# Side-chain recognition between a minibinder and a PLD-like domain

The target is a PLD-like domain-containing protein from Fibrobacter sp. UWT2.

Target sequence: MEKSIAEQDSRLSAVEQRIDFFVKASQTPTGGILATGTRFDGLVLIADLVKSAKRSVVFIDPYATIEVLKFAAMRMKGVKAVIYSPRITPEFKEAVALHKKQYPDLDLKTMRTIHDRFLLIDDTVYHFGASFKDMGNEMTAYSVLNFVTPEEVIEKVQESTNA

Starting binder: MSEEERDERDSQLLHEFLKAMNELVKIAKEKGLSDEEVERLFNEIYEKFKKQIENSPDREEIEEFMKWYKEQVMKYLRREAEKRQ

A model of the two together, with the target as the first chain:
């Protein structure tokens, strides 16, 4: 026997009201950006996350530059690093090679172009918005993606254009 | 609105979407929601954010991300339900 439509709607209506309230409470009329409820300096946030890694750090960054290498250099010894970027210039390759002389566990890989920035610390996925141009100079909005694995994110950004 | 202001607004909206999805997952686990119920709630969330980004030059990319994230959430919830058996 199927539950009535009205019964199903009543159950979901209460849940929808809770979600709607939470969504409205999170939006601000001023357009400010707050990632958690405590303000973080973007540089300090990224540095602290990288330093906390025990096994791996993966940067997925459409605008990978020397700044990413500076963050990668903060990883503990034995922690592996990978940088994904849609564009890898000869100049960036040279910078990576110099980095590897001091911090050898670093790989550089290509990906498709995206707007978003991800930082994968061990098994935790951090998402940073498309508006970040300089991680050290602005307030940083980020979210923890508790329900995706690093592998799922990597698969997404490496989807073949032949699909 | 400048390109920089649009990028920050889009980033903030996507961040709020992710917060709403975190709440959806919390409720789904608390109440044992079915896949069908989660999809209905996702569609409610999605339509609200889709309206807010309708004029964004990055609208399609943001929509693609939201749909991809829903798929990952659904996979996560199925794995969690299997652990309880």
């Amino acid at each position: 026997m199927e539950k009535s439509i009205a019964e199903q709607d009543s159950r979901l209506s209460a849940v929808e009201q809770r979600i709607d309230f939470f969504v409205k409470a999170s939006q601000t009329p001023t357009g400010g950006i707050l990632a958690t409820g405590t303000r973080f300096d973007g540089l300090v946030l990224i540095a602290d996350l990288v330093k906390s890694a025990k096994r791996s750090v993966v940067f997925i960054d459409p605008y990978a530059t020397i700044e990413v290498l500076k963050f990668a250099a903060m990883r503990m010894k034995g922690v592996k690093a990978v940088i994904y970027s849609p564009r890898i210039t000869p100049e960036f390759k040279e910078a990576v090679a110099l980095h590897k002389k001091q911090y050898p566990d670093l790989d550089l890989k290509t990906m498709r172009t995206i707007h978003d920035r991800f930082l994968l610390i061990d098994d935790t996925v951090y998402h940073f918005g498309a508006s970040f141009k300089d991680m050290g100079n602005e307030m940083t909005a980020y979210s923890v993606l508790n329900f995706v694995t690093p592998e799922e994110v990597i698969e997404k950004v490496q989807e073949s254009t032949n699909a | 609105m400048s390109e920089e202001e649009r990028d920050e607004r889009d980033s903030q909206l996507l961040h709020e979407f992710l917060k709403a999805m975190n709440e959806l997952v919390k409720i789904a686990k608390e109440k044992g929601l079915s896949d069908e119920e989660v999809e209905r709630l996702f569609n409610e969330i999605y339509e609200k954010f889709k309206k807010q980004i309708e004029n964004s030059p990055d609208r399609e990319e943001i929509e693609e991300f939201m749909k991809w994230y829903k798929e990952q959430v659904m996979k996560y919830l199925r794995r969690e339900a299997e652990k309880r058996q």

All structures and binding effects here are computed predictions, and experiments might show something different.

## The binder's first and third helices

The mutant E16L/Q72E leaves predicted affinity about unchanged. In its parent, the starting binder, E16 in helix 1 lies against target S26, and Q72 in helix 3 against target V148. The mutant cannot be placed reliably on the target, so its contacts are unknown, and the parent stays.

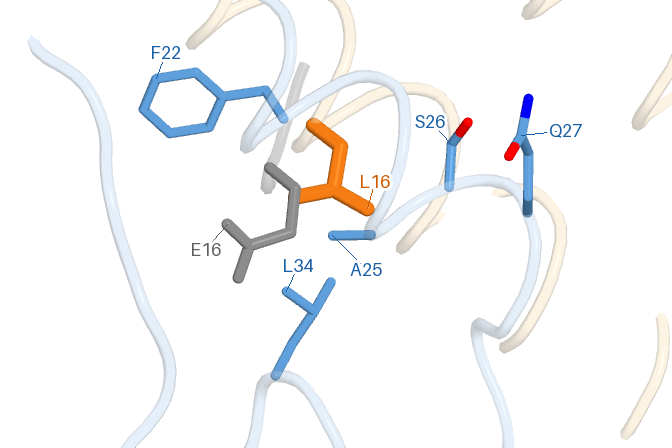
Binder E16L near target F22, S26 and Q27, with the old side chain gray, the new one orange and target residues blue. Each close-up shows one of several predicted models, with close polar atoms joined by dashes; the discussion ignores those that don't recur across predictions.

H15Y/W68E is expected to reduce affinity. Binder H15 hydrogen-bonds to target S143 and the Y142 backbone, while binder W68 covers target V153 and K156. Glutamate would be a poor substitute for that broad ring, though the mutant's position is too uncertain to confirm this.

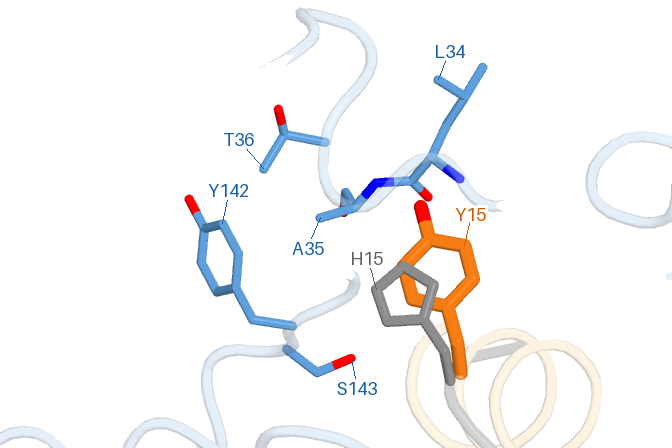
Binder H15Y laid onto the parent's pose, near target L34, Y142 and S143.

With K19I, in helix 1, predicted affinity is higher. The lysine contacts only target F22, whereas isoleucine also reaches V23, S26 and T28. A branched hydrocarbon probably fits this partly nonpolar patch better than a flexible, charged chain. This mutant becomes the parent.

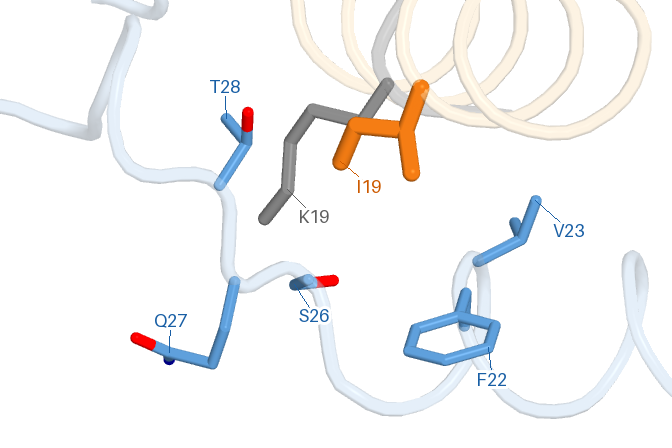
Binder K19I among target F22, V23, S26 and T28.

Predicted affinity is far lower for E23D/E61P. Binder E23 forms a salt bridge with target R18, and binder E61 hydrogen-bonds to target H115. Aspartate has less reach, and proline lacks hydrogen-bonding side-chain groups and can distort helix 3. Either could matter, but no dependable bound structure emerges.

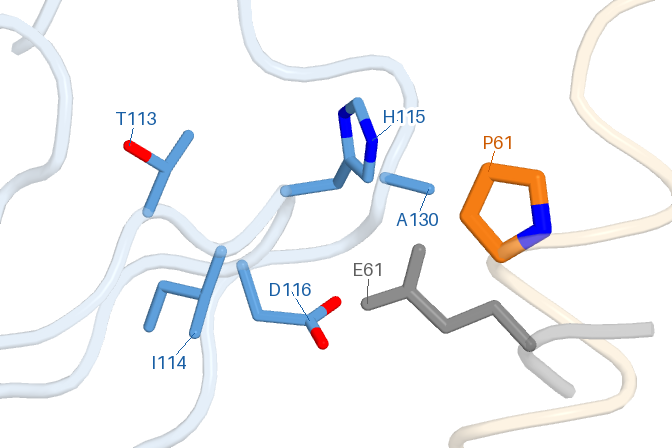
Binder E61P beside target I114, H115 and D116.

E16N/W68N is also expected to reduce affinity greatly. In the parent, E16 touches target V23, and W68 spans target V148, V153 and K156. The mutant's placement is again uncertain, but both replacements of W68 remove a large nonpolar surface, a plausible shared cause.

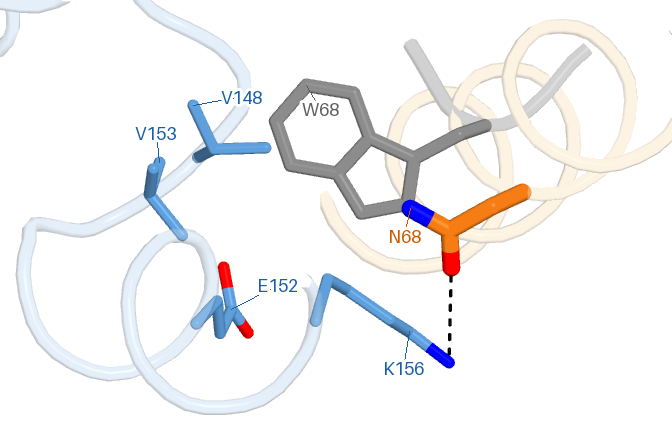
Binder W68N facing target V148, V153 and K156.

## Around the target's H115 loop

L14F/E64D gives much higher predicted affinity. In helix 1, L14 only grazes target D116 and H127, while the larger phenylalanine settles against D116. In helix 3, D64 keeps the salt bridge to target R112 and adds one to K156. Better filling and better charge pairing may both contribute, and both replacements pass into the new parent.

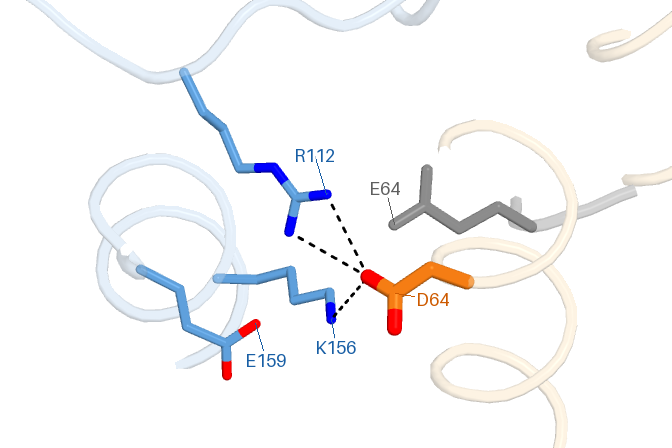
Binder E64D with target R112, K156 and E159.

For D7S/F14L, predicted affinity is lower. Binder D7 touches target Y63, hydrogen-bonds to H115 and pairs with R117, whereas serine makes no lasting contact. Leucine at binder position 14 again scarcely reaches the target. The loss could stem from either site.

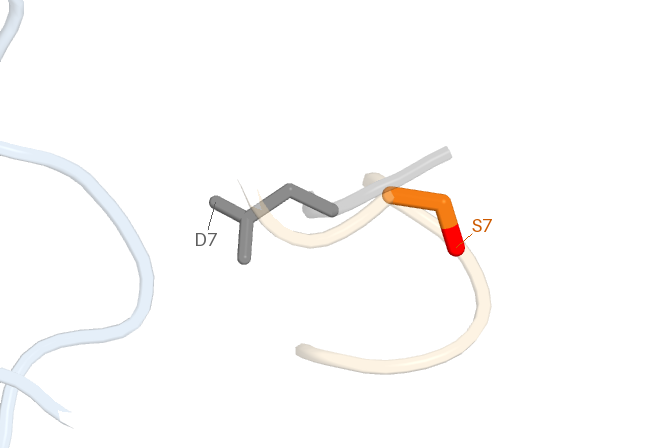
Binder D7S with the old binder laid onto the new pose, where no target residue is near enough to be drawn.

## The target's strands and the surfaces beside them

H15Y/V73W is expected to reduce affinity sharply. Tyrosine stays against target H127, G129, A141 and Y142 but lacks the hydrogen bonds that histidine makes to S143 and the A141 backbone. At binder position 73, tryptophan contacts target F147 just as valine does. The lost hydrogen bonds are a likely factor, although Y15 never appears alone.

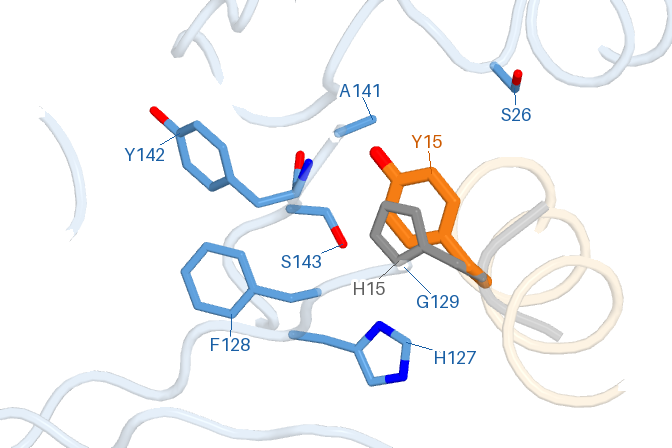
Binder H15Y beside target H127, G129, A141 and S143.

Predicted affinity drops steeply with F14Y/E37W. Binder Y14 gains a hydrogen bond to target D116. In helix 2, however, W37 rests on target Q8 and R11 without the glutamate's hydrogen bond to the former or salt bridge to the latter. The whole binder shifts, and its E4 loses a salt bridge to target K133, so one new hydrogen bond is a poor guide to the net effect.

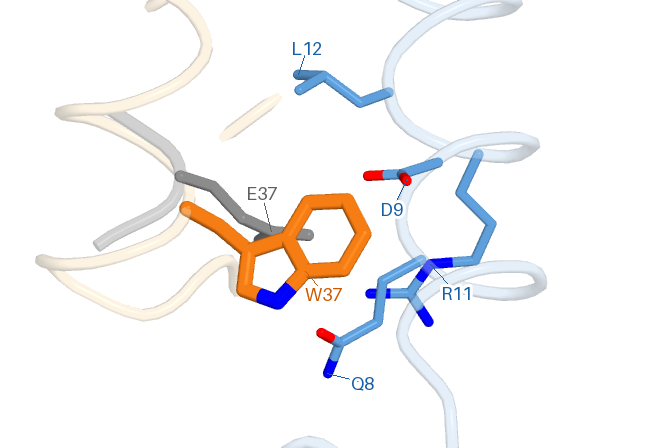
Binder E37W near target Q8, R11 and L12.

The mutant E4G/V25M has lower predicted affinity. Glycine gives up binder E4's salt bridge to target K133 and most of its contact with Y63, and may also loosen the start of helix 1. Binder M25 simply keeps the valine's contact with target F147.

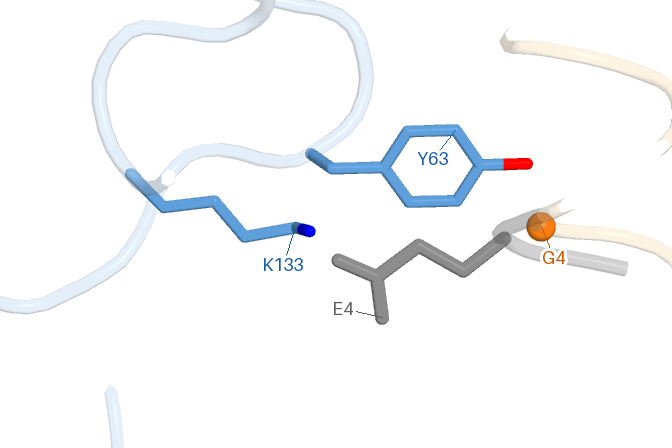
Binder E4G near target Y63 and K133.

N22R/Q72I is expected to reduce affinity substantially. Binder R22 retains the asparagine's hydrogen bonds to target T28, T30 and the V144 backbone, and binder I72 extends from target V148 to F147 and E152. These local contacts do not explain the decline, though distant ones are lost, including binder D7 against target Y63.

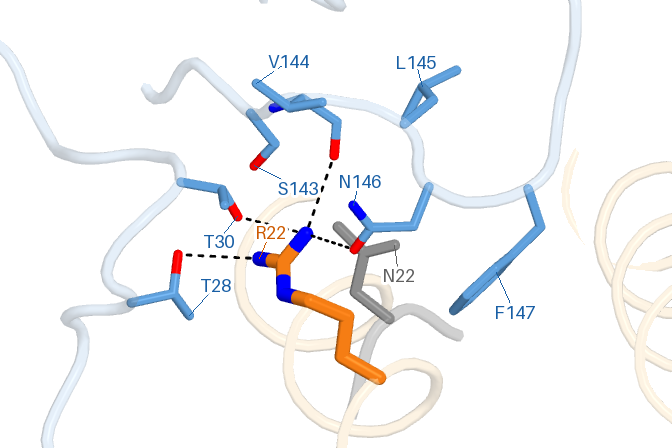
Binder N22R among target T28, T30, V144 and N146.

Predicted affinity is higher for D10L/H15N, both in helix 1. Leucine replaces a charged group with a nonpolar one against target H115. Asparagine touches less of the target than histidine and loses the hydrogen bond to S143, but keeps the one to the A141 backbone, which tyrosine lacks. That bond, from a compact side chain, may be what this site needs. The pair is carried forward as the parent, with their separate contributions unresolved.

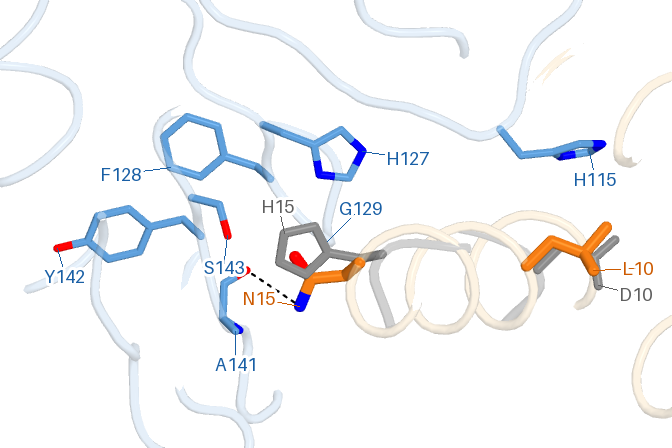
Binder H15N and D10L with target H115, G129, A141 and S143.

## The target's N-terminal helix and F147 region

A20V/Q72M makes no appreciable difference to predicted affinity. In helix 1, valine meets target V23, which alanine only brushes. Binder M72 adds target E152 to the glutamine's contacts with F147 and V148. The parent is kept.

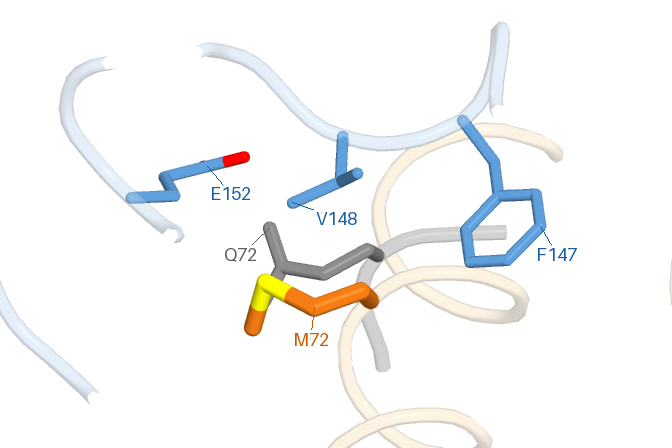
Binder Q72M against target F147, V148 and E152.

R40E/I62Y is expected to reduce affinity. In helix 2, R40 lies on target L12, which glutamate hardly reaches. In helix 3, tyrosine contacts target H115 as isoleucine does, but binder D7 and L10 lose touch with that histidine, and D7 no longer pairs with target R117. The bulkier ring may crowd its neighbors.

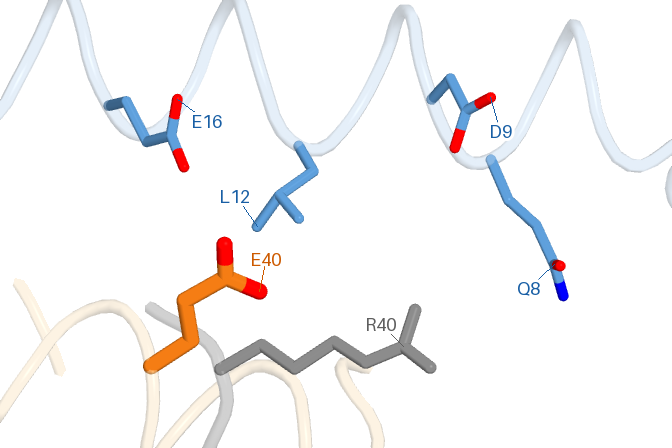
Binder R40E near target D9, L12 and E16.

With L10M/L33F, predicted affinity stays level. Binder M10 preserves the contact with target H115, suggesting that either nonpolar chain serves. F33, in a binder loop, lies on target R11 and L12, where leucine barely reaches R11. The added contact brings no evident benefit, and neither replacement is retained.

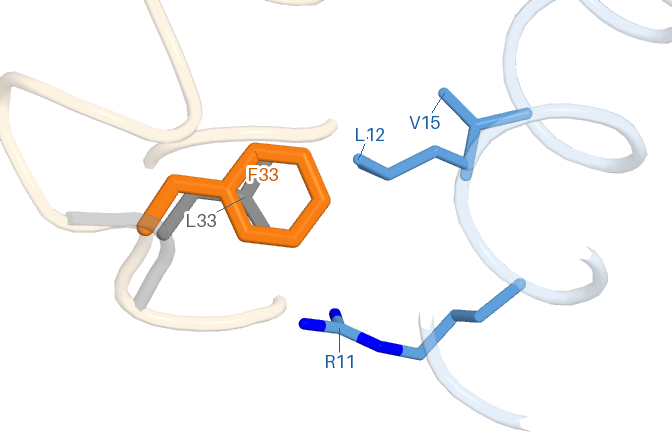
Binder L33F beside target R11, L12 and V15.

Predicted affinity is lower for E44D/Y69F. In helix 2, aspartate remains beside target E16, so the like charges persist. In helix 3, phenylalanine gains contact with target F118 and L145 but lacks the hydroxyl that bonds Y69 to target D116. Losing this bond is a plausible cause.

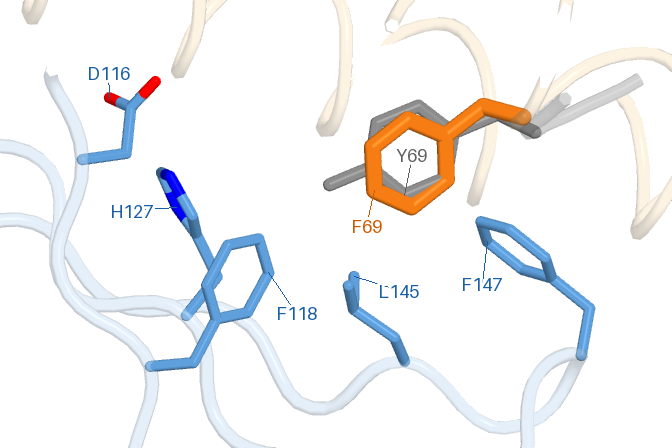
Binder Y69F among target D116, F118, L145 and F147.

A20V alone leaves predicted affinity essentially the same, and the parent stands. Valine again reaches target V23, while binder I19 loses target T28 and binder M21 loses target F147, perhaps offsetting the gain. By comparison, Q72M appears to add little in the earlier double mutant.

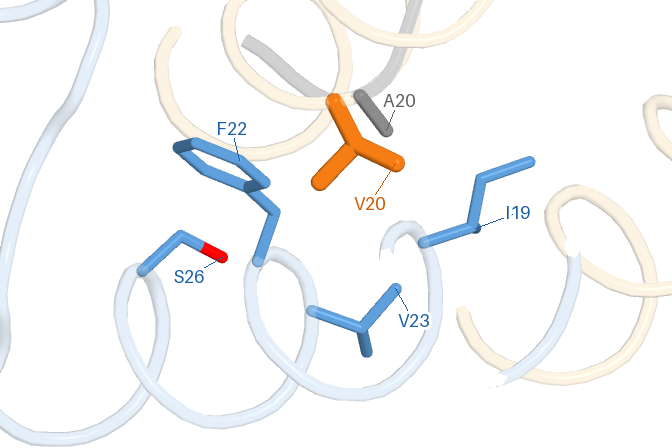
Binder A20V near target I19, F22 and V23.

E23Y/I27L, both in helix 1, is expected to have little effect on affinity. Tyrosine trades the salt bridge with target R18 for contacts with F21, K24 and A25. Leucine leaves the isoleucine's site on target V15, R18 and I19 for F21. The target's helix apparently accepts another packing arrangement, and the parent is unchanged.

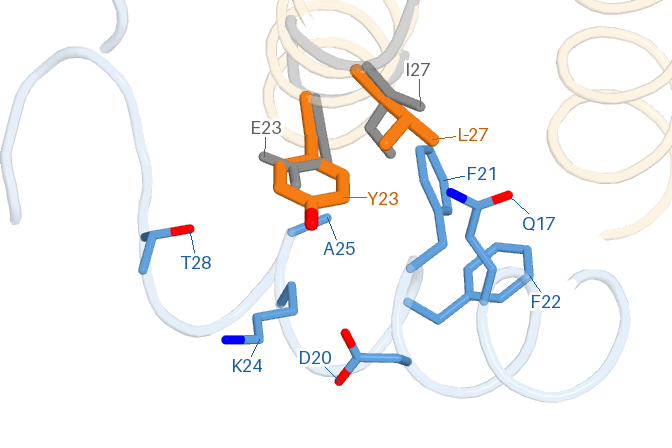
Binder E23Y and I27L near target F21, K24 and A25.

## What the target asks of a binder

The best design combines D10L, L14F, H15N, K19I and E64D. Its predicted affinity is far higher than that of the starting binder, and its interface is modelled with confidence.

Final binder: MSEEERDERLSQLFNEFLIAMNELVKIAKEKGLSDEEVERLFNEIYEKFKKQIENSPDREEIEDFMKWYKEQVMKYLRREAEKRQ

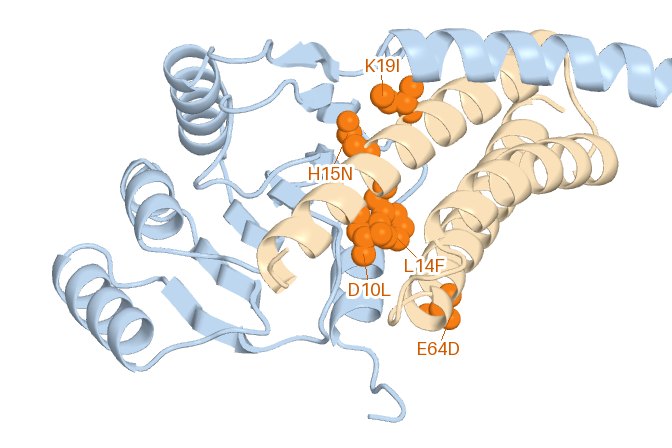
The whole final complex, with the target pale blue, the binder pale orange and side chains that differ from the start shown as orange spheres.

Along binder helix 1, the predictions favor isoleucine at position 19 against target V23, S26 and T28, the only gain traced to a single replacement. With evidence from paired replacements, they also favor phenylalanine at 14 against target H115 and D116, leucine or methionine at 10 on target H115, and a compact polar residue at 15 that bonds to the target A141 backbone. In helix 3, they favor tryptophan at 68 over target V153 and K156, and tyrosine at 69 bonded to target D116.

Around this core, the models prefer acidic binder residues facing the target's positive charges: E4 with K133, D7 with R117, E37 with R11, and D64 with R112 and K156. They argue against removing these charges, shrinking binder W68 or putting proline in helix 3, and suggest caution with bulkier side chains at binder positions 15, 22 and 62. Extra nonpolar contact at binder positions 20, 33 and 72 brings no predicted gain.